Client: The target is free methionine-R-sulfoxide reductase: MPNFKLINTQLAALLENETNLIANLANASALLNDSVDQLNWTGFYLYDPKENELVLGPFQGHPACMHIAMNKGVCGQSAAQRQALAVDDVTKFPGYISCDAAARSELVIPLIKDQQLLGVLDLDAPVEKRFDAKLQAGIQSFVDELIKHLD

The starting antibody Fv is: VH: QVQLQQSGPRLVRPSQTLSLTCAISGDSVTGSLVYWSWIRQSPSRGLEWLGRTFYSKYWLNDYAVSVKSRITVNPDTSRNQFTLQLNSVTPEDTALYYCARELIIVGADVSTVLDYWGQGTLVTVSS VL: QSALTQPASVSGSPGQSITISCTGTSSDIRSGDFFNWYQQHPDKAPKVLLYEVSKRPSGVSSRFSGSKSGNTASLTISGLQAEDQADYHCSSVLNPREIVFGGGTKLTVL

Computed backbone of the complex, before any changes:
């Protein structure tokens, strides 16, 4: 189990004096990818209110889908529902979009600040059932820390 | 130029294991945005995709449901090749076997195309 | 029982246009632009003609074009030539990631 108390302290230090959204999300994705094993994709999709869709943001992993419609796939459904979604087996998720062929399980957590959807954090693992309740809680605490530094 | 060269026995007895090798030149078995696939072709079933191996931080496999209990596809990074093993064969496994590169295409969605194929190996399963 | 249905054969005369259909018959066929087309001459491996419905790899003649309507993809060959006589295979994806092929279509150029 990763030490999220330490990881969140490291995140806060990385973001302390930076206001650029892309830079902060780039470092956040790198830190999370380095800190949690058995992730093969770690990254963000940013909400575009003009087009009402998610657009690929900073990430670690292989190239991925650039646009995801609201309510489509795990990311689109998490964004539309404004709820974290943990998928133990992607083959059993209705409407799954395979943007990362290595993914076997997935966790998506929406980024919400001041009641506004900013985007989602998307994590793919190459094994089923990677995101148990304890890991989900840890990753949610990381998102809560990250949100404090986003405008 | 990517080239795929197949090798392996052409006659296999029922209940034994069919084993084929695909040697890669002009690309790497650990390459980014590629899968390495096996396909077979028979008069009764046409083309059938069997499965793939690929490297994405970890080695992974996907297999067709019809053969999932009997198939293994493995990389050999030192020889830049990948192999097919199909266990417990019957005469219904008699087919022309191809290896292929499955190129990953990223756009609005993620798709693939089998853009380079080996020369084919006719494998007969018979007593 | 393929999840993709193609006609068993089609024919045409040199200079004509012909169309080969490929229809998904299973709810598990992935929605979207996942249809590919492969040409196979006798005793040769298949060769990609089109990917993502309508995209041509480098070196494939513009006489080959593709389209999709609903779950049916179409390959059109214009200006038919003798060397177009071959088998034509469509493929798509069964969710989430299994490749499936149609039964193939034999094209005869009369």
């Amino acid at each position: 189990m990763p030490n999220f108390k330490l990881i969140n302290t490291q995140l806060a230090a990385l973001l302390e004096n930076e206001t650029n959204l892309i830079a902060n999300l780039a470092n956040a994705s790198a830190l999370l990818n380095d800190s949690v094993d058995q992730l093969n994709w770690t990254g963000f999709y940013l909400y575009d209110p003009k087009e009402n869709e998610l657009v690929l943001g900073p990430f670690q992993g292989h190239p991925a889908c650039m646009h995801i419609a609201m309510n489509k796939g795990v990311c689109g459904q998490s964004a539309a529902q404004r709820q974290a979604l943990a998928v133990d087996d992607v083959t059993k998720f209705p409407g799954y979009i395979s943007c990362d062929a290595a993914a076997r399980s997935e966790l998506v957590i929406p980024l919400i600040k001041d009641q506004q959807l900013l985007g989602v954090l998307d994590l793919d693992a190459p094994v089923e059932k990677r995101f148990d309740a304890k890991l989900q809680a840890g990753i949610q605490s990381f998102v809560d820390e990250l949100i404090k530094h986003l405008d | 130029q990517v080239q795929l060269q197949q090798s392996g026995p052409r006659l296999v007895r029922p209940s034994q294991t069919l084993s084929l090798t695909c040697a890669i030149s002009g690309d790497s078995v650990t390459g980014s945005l590629v899968y390495w696939s096996w396909i077979r072709q028979s008069p009764s079933r046409g083309l059938e995709w069997l499965g793939r191996t690929f490297y994405s931080k970890y080695w992974l496999n996907d297999y067709a449901v019809s053969v999932k209990s009997r198939i293994t596809v493995n990389p050999d990074t030192s020889r830049n090749q990948f192999t097919l093993q199909l266990n417990s064969v019957t005469p219904e496994d008699t087919a022309l076997y191809y290896c292929a590169r499955e190129l990953i295409i990223v756009g609005a969605d993620v798709s693939t195309v089998l853009d380079y194929w080996g020369q084919g190996t006719l494998v007969t399963v018979s007593s | 029982q393929s999840a993709l249905t193609q006609p068993a054969s089609v024919s045409g005369s040199p200079g004509q246009s012909i169309t080969i259909s490929c229809t998904g018959t299973s709810s598990d066929i992935r929605s979207g632009d996942f249809f590919n087309w492969y040409q196979q001459h006798p005793d040769k491996a298949p060769k990609v003609l089109l990917y993502e419905v309508s995209k041509r790899p480098s070196g494939v003649s513009s006489r080959f074009s593709g389209s999709k309507s609903g779950n049916t993809a179409s390959l059109t060959i214009s200006g038919l030539q003798a060397e177009d006589q071959a088998d034509y295979h469509c493929s798509s994806v069964l969710n989430p990631r299994e490749i499936v092929f149609g039964g193939g279509t034999k094209l005869t150029v009369l």

Consultant: Every structure and every effect on binding here is a computed prediction, not a measurement.

Client: Numbering sequentially along the binder's heavy (H:) and light (L:) chains, does H:F54W reduce binding?

Consultant: Yes, it sharply reduces predicted binding. In CDR-H2, H:F54 rests against target A101 and A102. Tryptophan yields no reliable model of the complex, perhaps because its larger ring cannot fit.

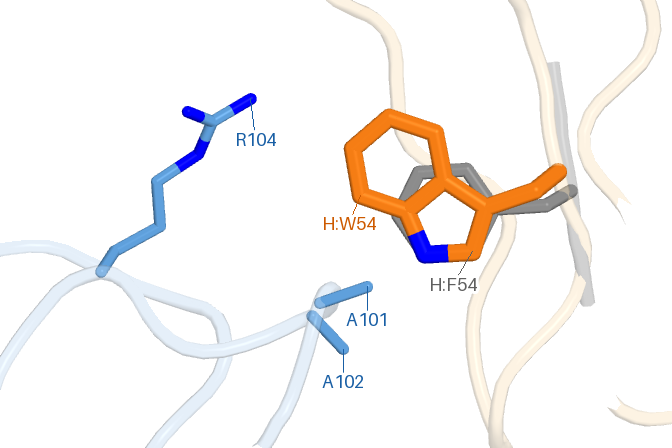
H:F54W beside target A101, A102 and R104, with the old side chain gray, the new orange and target residues blue. Each close-up shows one of several predicted models, with close polar atoms joined by dashes; the text counts only contacts that most of the models share.

Client: Tell me whether H:L60W improves affinity.

Consultant: No, predicted affinity drops steeply. H:L60, also in CDR-H2, lies against target A102 and P126. With tryptophan the binder cannot be placed confidently, which may reflect crowding.

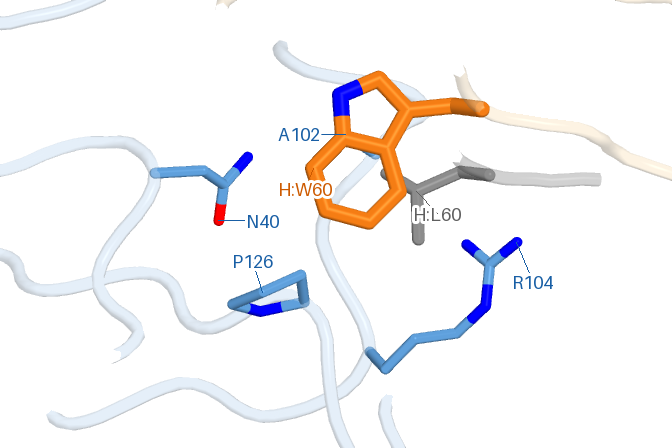
H:L60W with target N40, A102, R104 and P126.

Client: Does H:Y35I/H:Y58V/H:V110L give better affinity than the parent sequence?

Consultant: Yes, far better predicted affinity, and this candidate becomes the parent sequence. In CDR-H3, H:V110 meets only target C99, whereas leucine spans S98 through A101 and forms a backbone-to-backbone hydrogen bond with S98. Nearby, H:V106 gains target C65 and H:D109 gains target I97.

Isoleucine at H:35 in CDR-H1 only grazes target A101, where tyrosine packs. Valine at H:58 in CDR-H2 keeps target P126 but gives up Q38, and L:R97 loses its hydrogen bond to the target's A103 backbone. A closer CDR-H3 fit plausibly outweighs these losses, but no substitution can be credited alone.

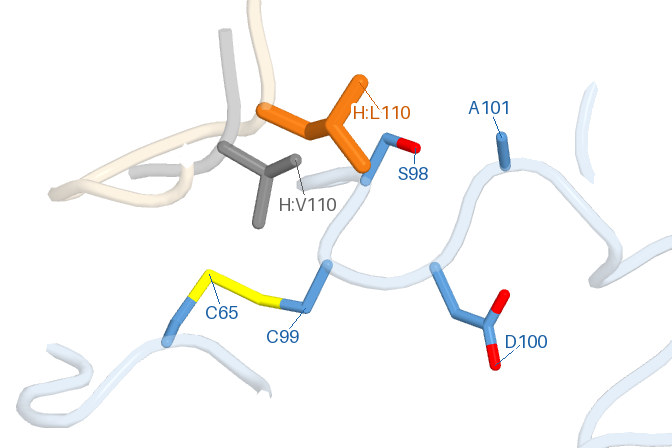
H:V110L with target C65 and S98 through A101.

Client: If the H:F54M/H:A108I/H:D109L variant were made, would it lose grip?

Consultant: Yes, its modelled grip would loosen greatly. Methionine keeps phenylalanine's contacts with target A101 and A102, and H:108 in CDR-H3 remains peripheral. Leucine at H:109 merely brushes target I97 and lacks aspartate's hydrogen bond to the S98 backbone. H:L110 also loses target S98. New contacts with target P63 and Y96 apparently cannot compensate, though the blame cannot be divided among the substitutions.

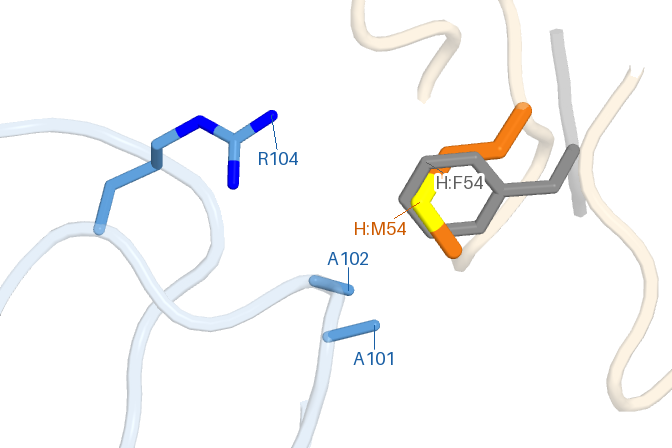
H:F54M with target A101, A102 and R104.

Client: Classify the effect of H:R52I/H:I104W/L:R30Y: enhancing, neutral or detrimental?

Consultant: Strongly detrimental, by prediction. All three original residues only skim the target. Isoleucine at H:52 in CDR-H2 makes no lasting contact, tryptophan in CDR-H3 reaches target H62 and A101, and tyrosine in CDR-L1 hydrogen-bonds to the target's S98 backbone. However, H:V106 and H:D109 lose their packing against target C65 and I97, so the added bulk may displace CDR-H3.

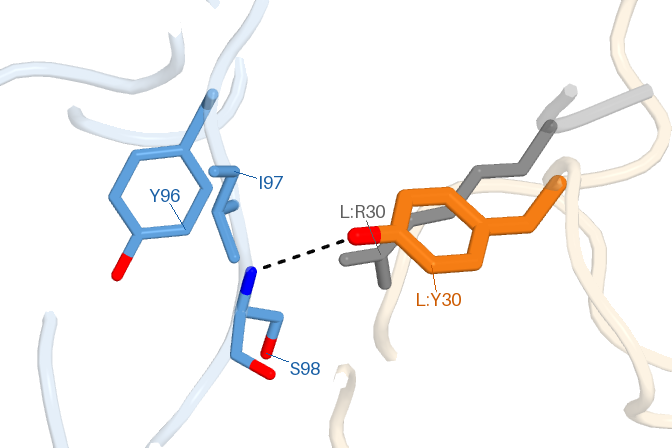
L:R30Y with target Y96, I97 and S98.

Client: Classify H:L60G as affinity-enhancing, affinity-reducing or neutral.

Consultant: Severely affinity-reducing in the prediction. Glycine removes the side chain that covers target A102 and P126, and no dependable binding arrangement emerges. That nonpolar patch probably needs filling.

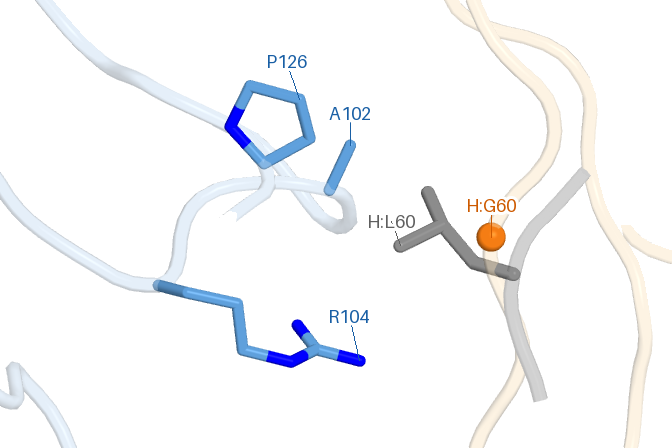
H:L60G with target A102, R104 and P126.

Client: Does H:L60Q reduce binding?

Consultant: Yes, it greatly reduces computed binding. Glutamine still meets target A102, but both it and H:V58 lose target P126. Hydrogen bonds gained elsewhere, to target R104 and A103, do not rescue the candidate. A polar amide seems a poor replacement for leucine against a proline ring.

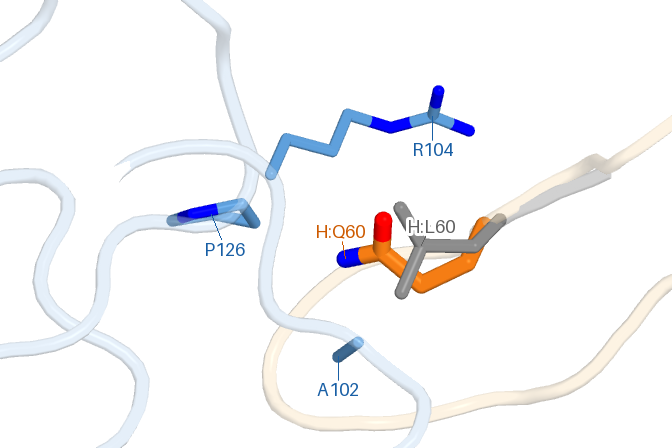
H:L60Q with target A102, R104 and P126.

Client: Tell me whether H:F54S improves affinity.

Consultant: No, expected affinity falls a long way, and the binder's position becomes uncertain. Small, polar serine presumably cannot replace a phenyl ring over the methyl groups of target A101 and A102.

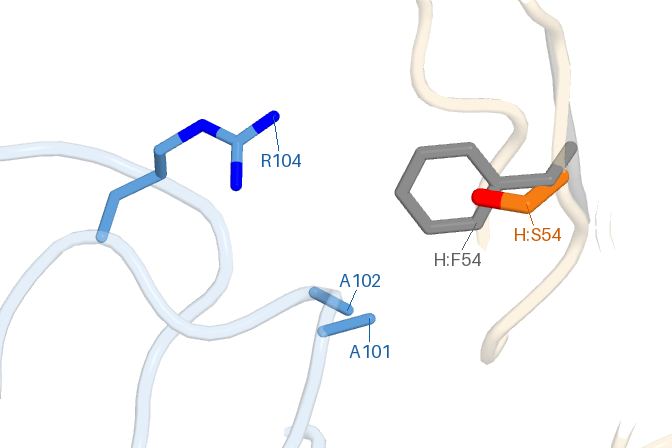
H:F54S with target A101, A102 and R104.

Client: Does H:D109L alone give better affinity than the parent sequence?

Consultant: No, poorer predicted affinity. Leucine retains target I97, but its side chain cannot hydrogen-bond to the S98 backbone. H:V106 and H:L110 also lose packing against target C65 and S98, suggesting that a polar residue here helps seat the loop.

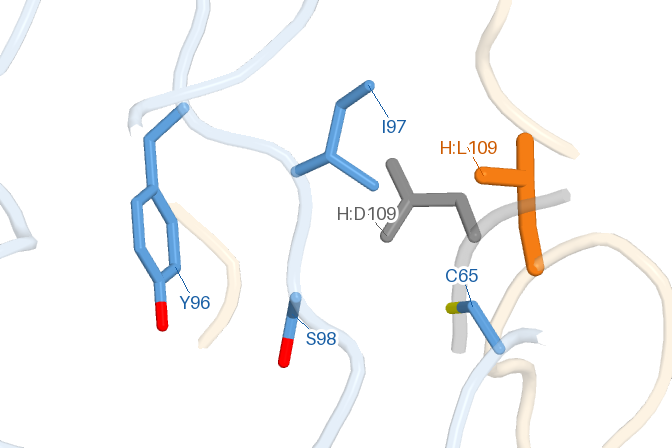
H:D109L with target C65, Y96, I97 and S98.

Client: Would the H:V58Y variant lose grip?

Consultant: No, its predicted grip would tighten, so this becomes the parent sequence. Valine reaches only target P126. The restored tyrosine also lies against target Q38 and hydrogen-bonds to D37 and the Q38 backbone, so its long ring and hydroxyl seem suited to this partly polar surface. Nearby, H:K57 gains target N40, and the H:Y55 backbone replaces H:S56 in bonding to target H62.

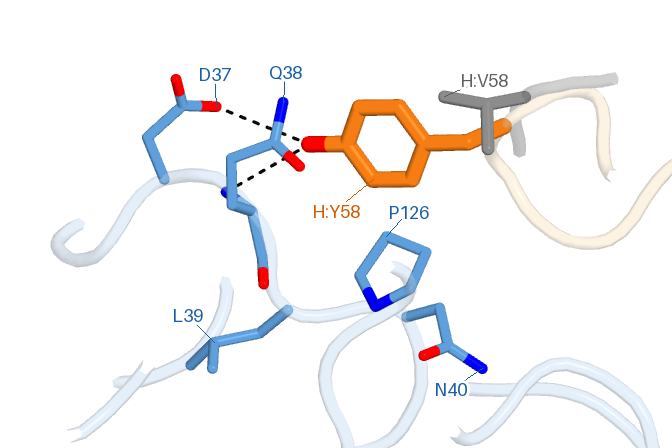
H:V58Y with target D37, Q38, L39, N40 and P126.

Client: Is the effect of H:D109E enhancing, neutral or detrimental?

Consultant: Enhancing, as computed, and it is carried into the parent sequence. Glutamate stays against target I97 without aspartate's hydrogen bond to the S98 backbone, so that bond appears dispensable. It holds the same charge on a longer side chain, but the contacts do not explain the gain.

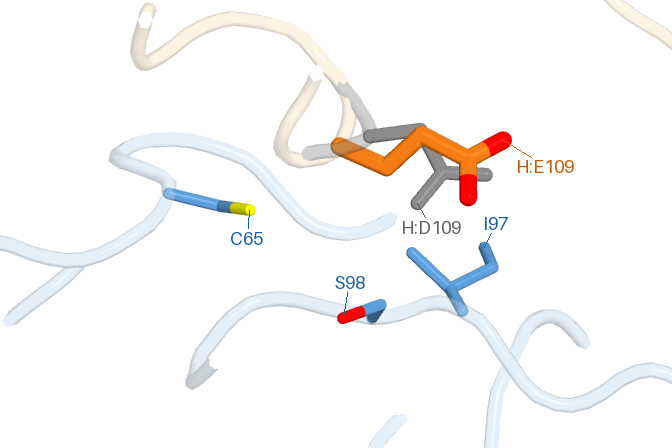
H:D109E with target C65, I97 and S98.

Client: Classify H:K57Q as affinity-enhancing, affinity-reducing or neutral.

Consultant: Affinity-reducing, as modelled. This CDR-H2 lysine hydrogen-bonds to target N33 and the L39 backbone. Glutamine keeps the packing against target N40 but bonds to that residue's backbone instead, while H:S56 loses its own bond to N40. Lysine's reach and charged tip probably suit these partners better.

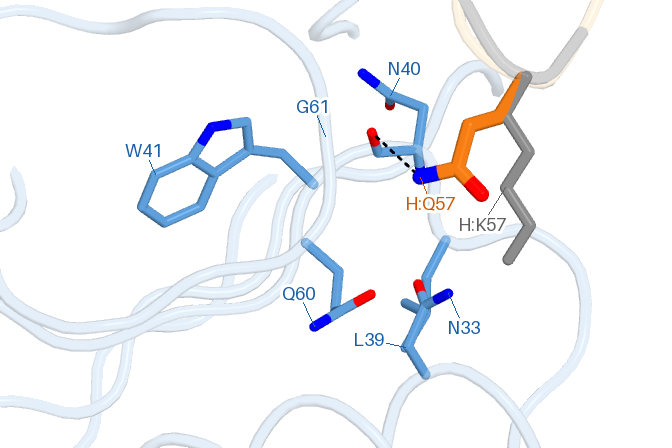
H:K57Q with target N33, L39, N40, W41, Q60 and G61.

Client: Does H:S56N reduce binding?

Consultant: No, predicted binding holds about level, and the parent sequence keeps serine. Serine hydrogen-bonds from CDR-H2 to target N40. Asparagine bonds to target D100 instead and nestles against N40, H62 and A102, apparently an even trade.

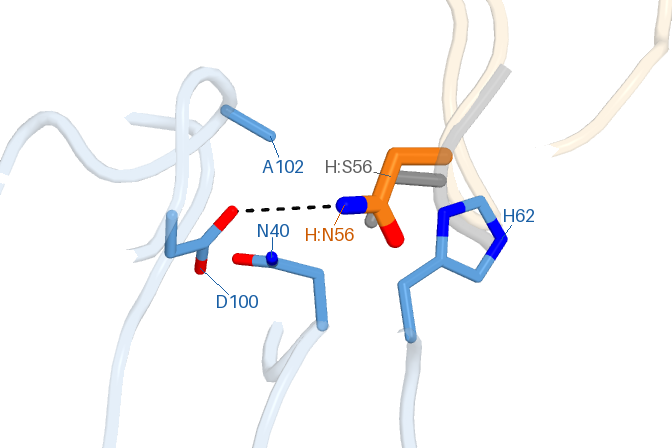
H:S56N with target N40, H62, D100 and A102.

Client: Tell me whether H:S56T improves affinity.

Consultant: No, predicted affinity drops. Threonine touches target H62 and A102 but forfeits the N40 hydrogen bond without a replacement. Contacts from H:S32, H:K57 and H:Y58 to target H62, N40 and D37, respectively, also disappear. Its branched side chain may nudge the loop out of place.

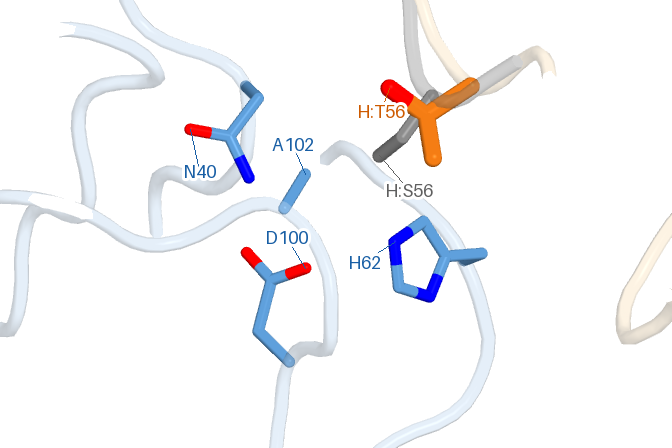
H:S56T with target N40, H62, D100 and A102.

Client: Does H:S32Y/H:F54Q/H:Y55S give better affinity than the parent sequence?

Consultant: No, far poorer predicted affinity. In the parent sequence, H:S32 in CDR-H1 and the H:Y55 backbone engage target H62, while H:F54 covers A101 and A102. The candidate has no trustworthy bound structure. Losing phenylalanine fits the other H:54 results, but the accompanying substitutions may contribute.

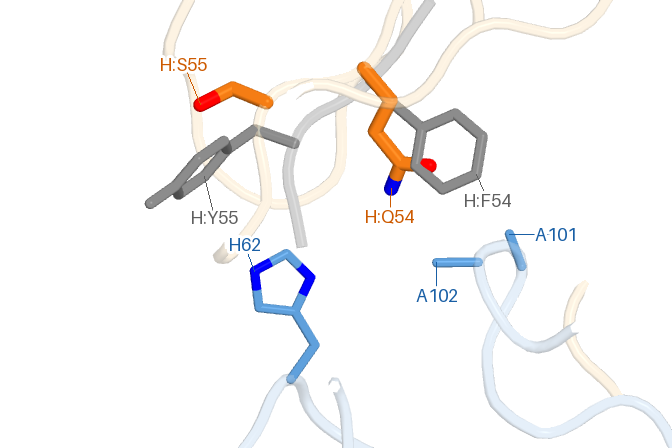
H:F54Q/H:Y55S with target H62, A101 and A102.

Client: Which candidate ranks best overall?

Consultant: The one carrying H:Y35I/H:D109E/H:V110L, with a confidently modelled interface and far better predicted binding than the start: VH: QVQLQQSGPRLVRPSQTLSLTCAISGDSVTGSLVIWSWIRQSPSRGLEWLGRTFYSKYWLNDYAVSVKSRITVNPDTSRNQFTLQLNSVTPEDTALYYCARELIIVGAELSTVLDYWGQGTLVTVSS VL: QSALTQPASVSGSPGQSITISCTGTSSDIRSGDFFNWYQQHPDKAPKVLLYEVSKRPSGVSSRFSGSKSGNTASLTISGLQAEDQADYHCSSVLNPREIVFGGGTKLTVL

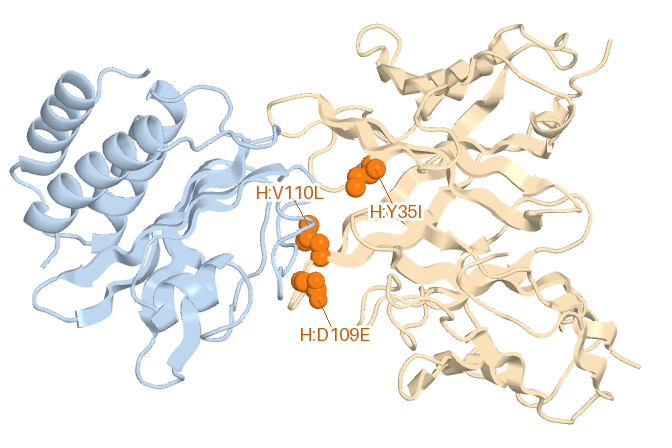
The final complex, target pale blue and binder pale orange, with side chains that differ from the start as orange spheres.

Client: What does this target want from a binder?

Consultant: The predictions favor closely sized hydrophobic side chains in CDR-H2: phenylalanine at H:54 over target A101 and A102, and leucine at H:60 against A102 and P126. Around them they favor hydrogen bonding, from serine or asparagine at H:56, lysine at H:57 and tyrosine at H:58. The best model also retains a salt bridge between framework H:D62 and target R104.

In CDR-H3 they favor glutamate at H:109 beside target I97. Leucine at H:110 along target S98 through A101 also appears suitable, though its benefit is never separated from that of H:Y35I.

They argue against larger, much smaller or polar replacements at H:54 and H:60, threonine at H:56, glutamine at H:57 and leucine at H:109. Extra contacts seem of little help when they cost the existing fit of CDR-H3.